Student: A lone arginine stands among the acidic and nonpolar residues of this site on an RNA-binding protein from Actinomycetes. How does a 92-residue minibinder meet it?
Target: MNDVPIRDESIRLGQFLKLANLIDSGADAKAVIGDGMVRVNGQVETRRGRQLRPGDTVTFEGQSARVSG
Starting binder: GFSRRLRELLRRLRRYAPRYERMVRRFYRSLERRVAAGGFSEEKFEAFLAEMRFHLARYKLRSPRERRLPPELIEEVLRFFRREYERALRAR

Predicted starting complex, target first:
Amino acid sequence: MNDVPIRDESIRLGQFLKLANLIDSGADAKAVIGDGMVRVNGQVETRRGRQLRPGDTVTFEGQSARVSG
Amino acid sequence: GFSRRLRELLRRLRRYAPRYERMVRRFYRSLERRVAAGGFSEEKFEAFLAEMRFHLARYKLRSPRERRLPPELIEEVLRFFRREYERALRAR
């Protein structure tokens, strides 16, 4: 699992998917999140604006990344 | 273009819920990209399959008109993806 540092105290889920390279080229973050394809801390999250903080883990299509400070 | 077998599978999934079709379509496009990019090891592919199984098995129905996939159809989808992964690896 990759630890991905963020600049601020938190980051929106949609922004983190891009930052962590969890989204393939051509994938639409809004669409994949809205369709329930993304998990945060093991739970499906449908809000693109969900705030993530250090320690939160995001899983998409069998790939995971953890937010770090 | 999707193959005839994939299109037929997607039509079957849609009869249960349109989101099943969308999920599997997205997973298939991801499979194609990840095989083409290389480095999609068997370990990573098993994690990919496990994630797909989770979403298909744990889908929360969003209306009374939707129905859950039978477990055997979920397994059929997983077997289809494994064959596609293996075929694509042999072609490399």
């Amino acid at each position: 699992m990759n630890d991905v540092p963020i600049r601020d105290e938190s980051i929106r889920l949609g922004q983190f998917l891009k930052l962590a390279n969890l989204i393939d080229s051509g994938a639409d973050a809004k669409a994949v999140i809205g369709d329930g394809m993304v998990r945060v801390n093991g739970q499906v999250e449908t809000r693109r604006g969900r705030q993530l903080r250090p320690g939160d883990t995001v899983t998409f299509e069998g790939q995971s990344a953890r937010v770090s400070g | 273009g999707f193959s005839r077998r994939l299109r037929e599978l997607l039509r079957r999934l849609r009869r249960y819920a349109p989101r099943y079709e969308r999920m599997v379509r997205r997973f298939y496009r991801s499979l194609e990209r990840r095989v083409a990019a290389g480095g999609f090891s068997e370990e990573k592919f098993e994690a990919f399959l496990a994630e797909m199984r989770f979403h298909l098995a744990r889908y929360k129905l969003r209306s009374p008109r939707e129905r859950r996939l039978p477990p055997e159809l979920i397994e059929e989808v997983l077997r289809f993806f494994r064959r596609e992964y293996e075929r694509a690896l042999r072609a490399r």

Tutor: The binder's third helix sets Glu51 and Phe54 against that arginine, target Arg39, while its second helix lies along target Asp35, Met37 and Glu61. Every structure and binding effect here is computed, not measured. Each design is compared with its parent, the best so far.

Student: What happens to affinity with histidine in place of Arg26 and tryptophan in place of Phe54?

Tutor: Predicted affinity rises, and this becomes the parent. His26 trades a salt bridge to target Asp35 for a hydrogen bond, keeps touching Val32 and adds Met37. The broader Trp54 covers target Val44 as well as Arg39. Either change could be responsible.

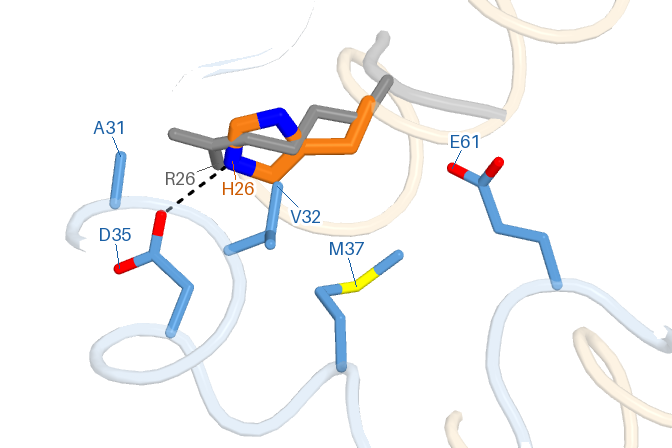
Histidine in place of Arg26 near target Val32, Asp35 and Met37, with the old side chain gray, the new orange and target residues blue. Only one of the repeated predictions is pictured each time, with dashes for its possible hydrogen bonds; the text goes by what most predictions agree on, which may be fewer bonds.

Student: Does aspartate in place of Glu51 bind more tightly or more loosely?

Tutor: More tightly, in the model, so it is carried forward. Asp51 keeps the salt bridge to target Arg39 and adds a hydrogen bond to the backbone of Glu61. The shorter acid seems better placed to reach both.

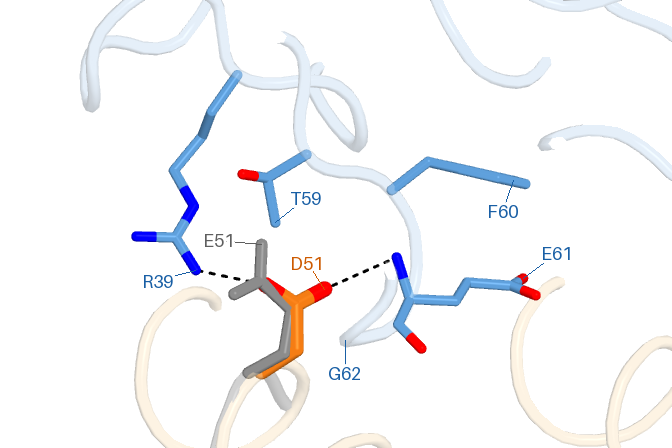
Aspartate in place of Glu51, with target Arg39, Glu61 and Gly62.

Student: Does glutamate in place of Arg22 make a better binder?

Tutor: No, it is predicted to be about the same, so the parent stays. The salt bridge to target Asp35 goes, and Glu22 finds no lasting partner. Binder His26 gains contacts with target Phe60 and Glu61, perhaps compensating.

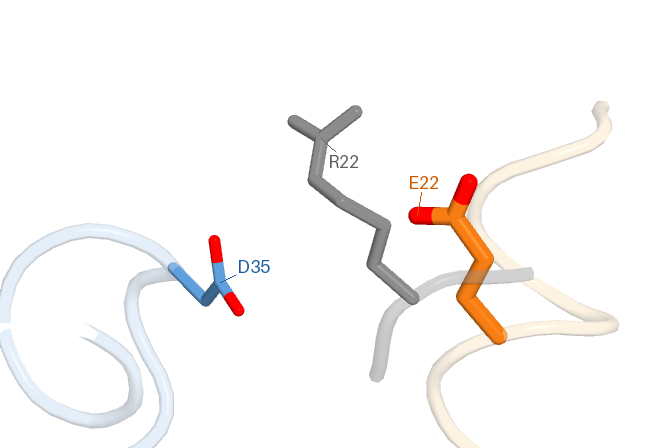
Glutamate in place of Arg22, with target Asp35.

Student: How does affinity respond to glutamate in place of Arg33 with phenylalanine in place of His55?

Tutor: Predicted affinity falls sharply, and the binder cannot be placed reliably. Arg33 pairs with target Asp24, which glutamate could repel. His55 hydrogen-bonds to the backbone of target Gly36 and Met37, which phenylalanine's ring cannot do. This design doesn't separate those effects.

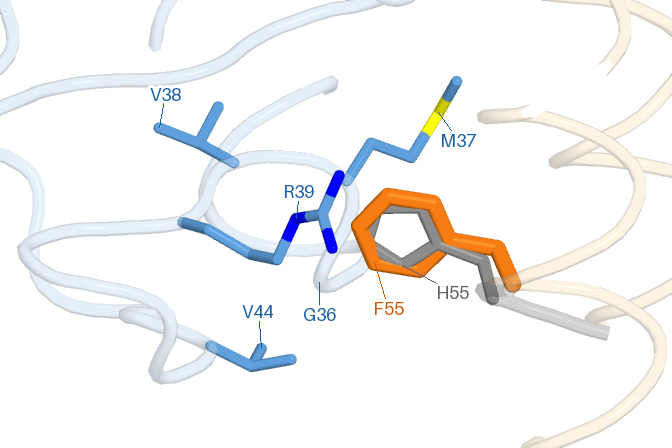
Phenylalanine in place of His55, with target Gly36, Met37 and Arg39.

Student: Is binding tighter or looser with threonine in place of Asp51?

Tutor: Far looser, by prediction, with no trustworthy binding arrangement. Threonine is uncharged and cannot form the salt bridge to target Arg39, which suggests that this acid anchors the interface.

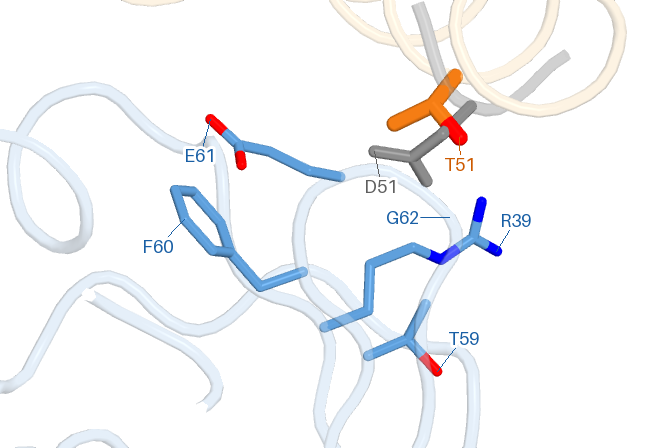
Threonine in place of Asp51, with target Arg39, Glu61 and Gly62.

Student: Is the binder better with lysine in place of Arg19?

Tutor: No, it is computed to be much the same. Lys19 still touches target Asp35, but loses the salt bridge there and a hydrogen bond to the backbone of Gly34. Both appear dispensable.

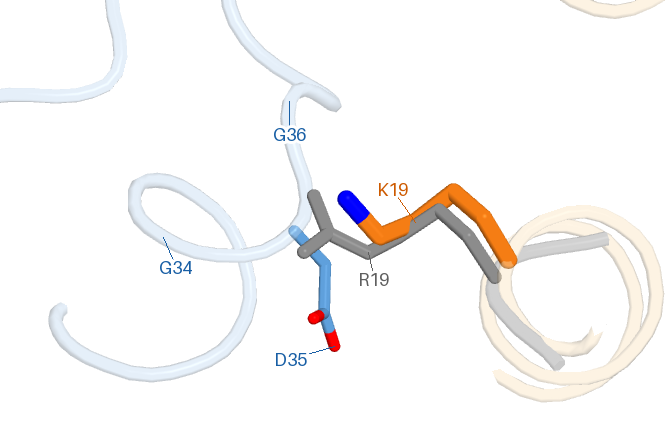
Lysine in place of Arg19, with target Gly34 and Asp35.

Student: What does threonine in place of Arg33 do to affinity?

Tutor: Predicted affinity holds steady. Thr33 only grazes target Asp24, so that salt bridge seems optional. This casts suspicion on losing His55 in the earlier pair, though glutamate at 33 might do harm that threonine doesn't.

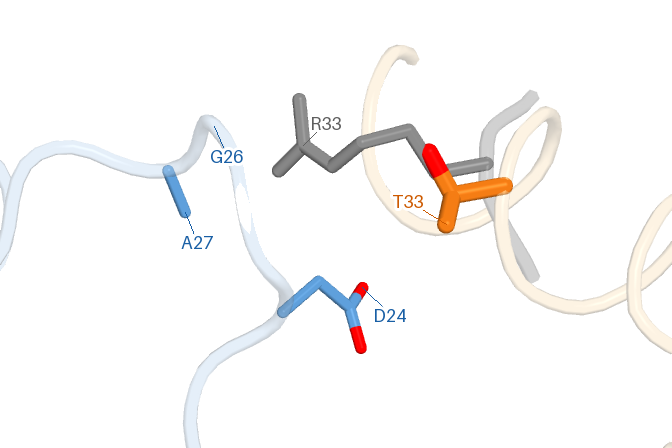
Threonine in place of Arg33, with target Asp24 and Ala27.

Student: Does glutamate in place of Trp54 tighten or loosen binding?

Tutor: It loosens predicted binding greatly. Glu54 gains a salt bridge to target Arg39 but loses contact with Val44. An exposed charge pair is probably a poor substitute for a broad ring covering both residues.

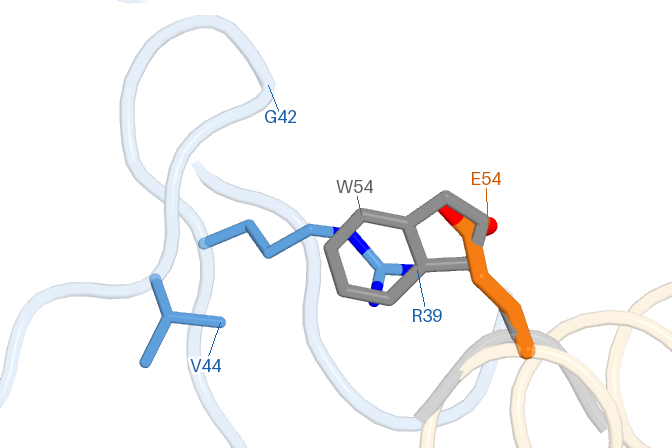
Glutamate in place of Trp54, with target Arg39 and Val44.

Student: Does methionine in place of Arg22 improve the binder?

Tutor: No, the prediction hardly moves. Met22 gives up the salt bridge but rests against target Asp35 and Met37. With positive, negative and nonpolar side chains faring alike, this position looks permissive.

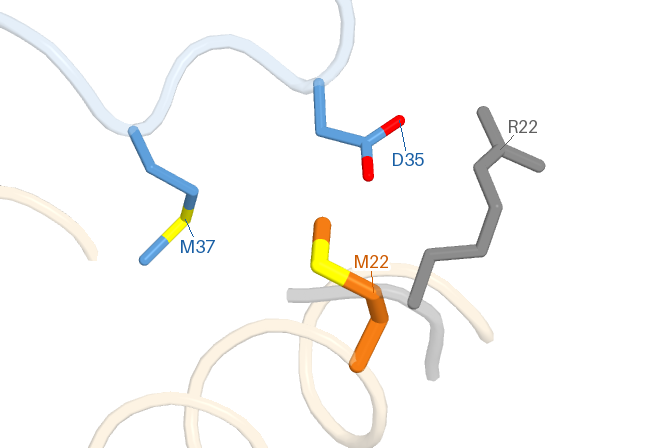
Methionine in place of Arg22, with target Asp35 and Met37.

Student: Where does affinity go with arginine in place of Phe48 and tyrosine in place of Asp51?

Tutor: Predicted affinity drops steeply, and no dependable complex emerges. The changes remove the ring lying against target Glu61 and the acid paired with Arg39. Given threonine's result, losing Asp51 may be enough, leaving Arg48's effect unknown.

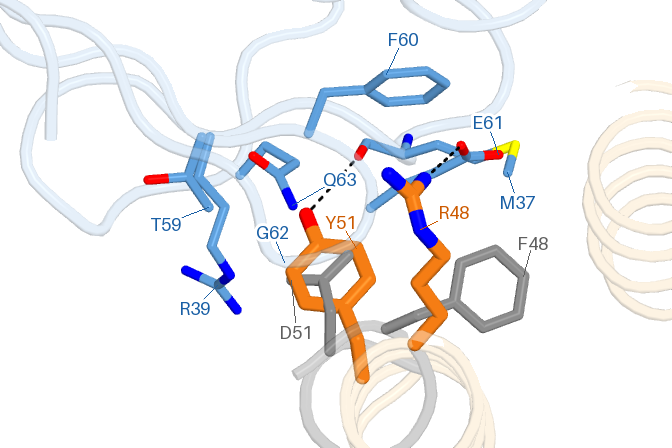
Arginine in place of Phe48 and tyrosine in place of Asp51, with target Arg39, Glu61 and Gly62.

Student: Is the hold tighter or looser with valine in place of Arg34?

Tutor: Neither; it is expected to bind about as well. Arg34 reaches target Gln63 and the backbone of Glu61, while the short valine touches nothing consistently. Binder Lys44 picks up Gln63, possibly offsetting the loss.

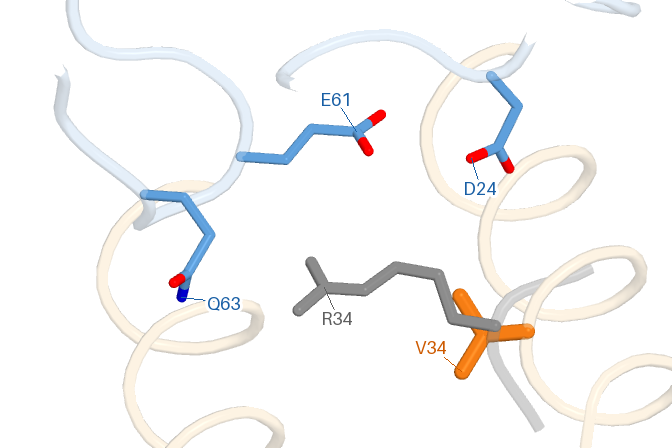
Valine in place of Arg34, with target Glu61 and Gln63.

Student: Does asparagine in place of Arg58 make it a better binder?

Tutor: Yes, by prediction, and it becomes the parent. Neither side chain on the third helix makes steady contact with the target, so the contacts don't explain the gain.

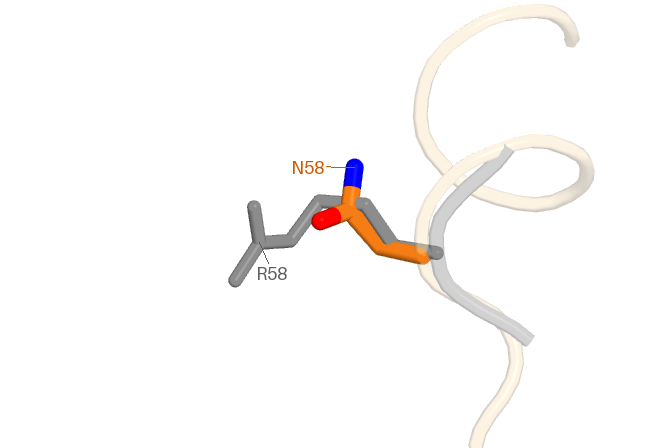
Asparagine in place of Arg58, with no target residue close enough to draw.

Student: What happens to affinity with lysine in place of His26?

Tutor: Computed affinity stays about level, so His26 remains. Lys26 swaps the hydrogen bond to target Asp35 for a salt bridge, keeps Val32 and Met37, and adds Ala31. Both side chains apparently combine a polar partner for the acid with useful packing.

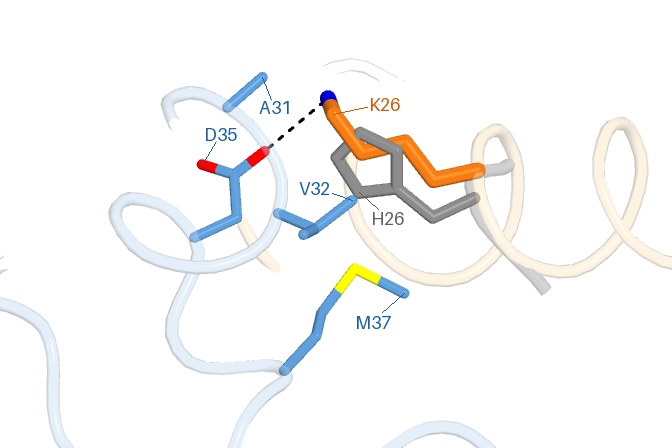
Lysine in place of His26, with target Ala31, Val32, Asp35 and Met37.

Student: Do phenylalanine in place of Met23 and glutamate in place of Asp51 give tighter or looser binding?

Tutor: Looser, in the model. Phe23 touches target Met37 as methionine does, though binder His26 loses packing against Val32 and Asp35. Glu51 keeps its salt bridge but loses the hydrogen bond to the backbone of target Glu61. That fits the earlier preference for aspartate, although Phe23 may contribute.

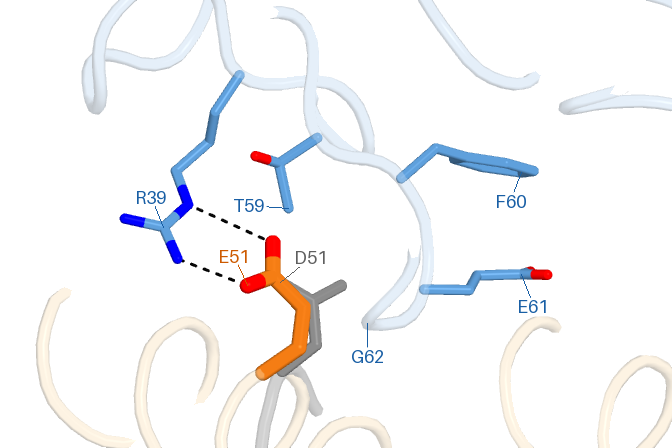
Glutamate in place of Asp51, with target Arg39, Glu61 and Gly62.

Student: Is the binder improved by lysine in place of Trp54?

Tutor: No, it is predicted to be far worse. Lys54 puts a positive charge beside target Arg39 and loses Val44. Since glutamate also fares badly, the missing ring probably matters beyond any repulsion.

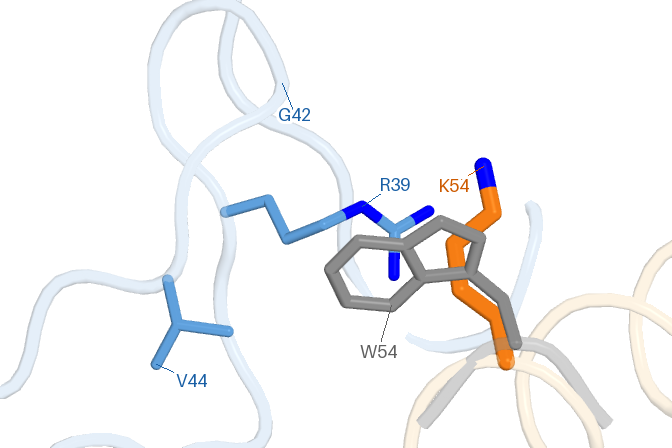
Lysine in place of Trp54, with target Arg39 and Val44.

Student: How does affinity change with tyrosine in place of Phe27?

Tutor: Predicted affinity rises, making this the parent. Both rings lie against target Met37 and Glu61, and binder Arg34 actually loses its contacts with Glu61 and Gln63. The hydroxyl may suit this partly polar spot, but no new contact accounts for the gain.

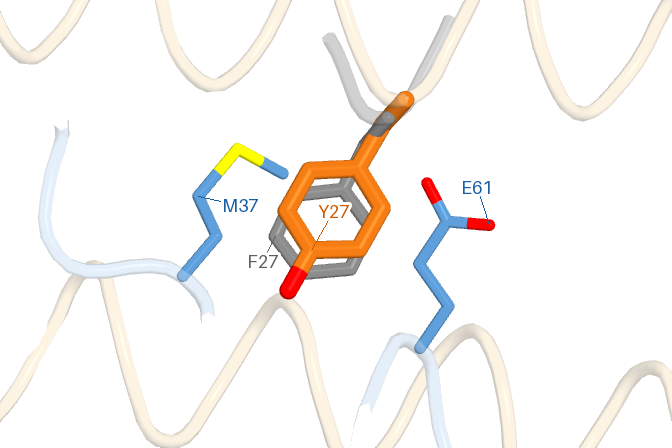
Tyrosine in place of Phe27, with target Met37 and Glu61.

Student: Does aspartate in place of Trp54 bind more tightly or more loosely?

Tutor: More loosely, by prediction. Asp54 forms a salt bridge to target Arg39 but gives up the packing against it and Val44. Binder Arg34 regains its contacts and binder Arg62 reaches the backbone of target Gly34, yet these apparently cannot make up for the ring.

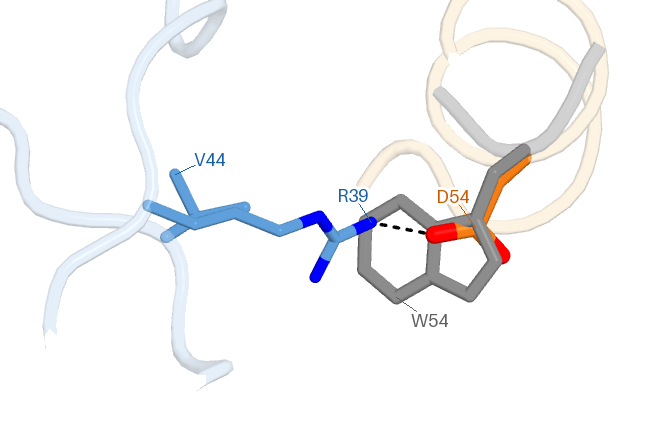
Aspartate in place of Trp54, with target Arg39 and Val44.

Student: Which design is best overall?

Tutor: The one carrying His26, Tyr27, Asp51, Trp54 and Asn58. It is predicted to bind far better than the start, with a confidently modelled interface.
Final binder: GFSRRLRELLRRLRRYAPRYERMVRHYYRSLERRVAAGGFSEEKFEAFLADMRWHLANYKLRSPRERRLPPELIEEVLRFFRREYERALRAR

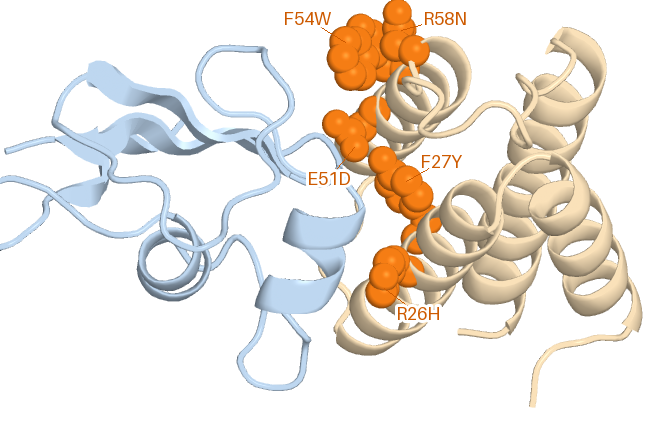
The final complex, with the target pale blue, the binder pale orange and side chains that differ from the start as orange spheres.

Student: So what does this target want from a binder?

Tutor: The predictions favor two kinds of partner for target Arg39: a short acid at binder position 51 that also reaches the backbone at Glu61 and Gly62, and a large aromatic at 54 that also covers Val44. Histidine at 55, bonding to the backbone of target Gly36 and Met37, looks worth keeping, though it is never changed alone.

On the binder's second helix, they favor tyrosine at 27 against target Met37 and Glu61, and histidine or lysine at 26 beside Val32 and Asp35. Asparagine is preferred to arginine at binder position 58, for unclear reasons. The binder's arginines at 19, 22, 33 and 34 each tolerate some replacement. The changes to avoid are removing the acid at 51 and trading the ring at 54 for a charge of either sign, even one that makes a salt bridge.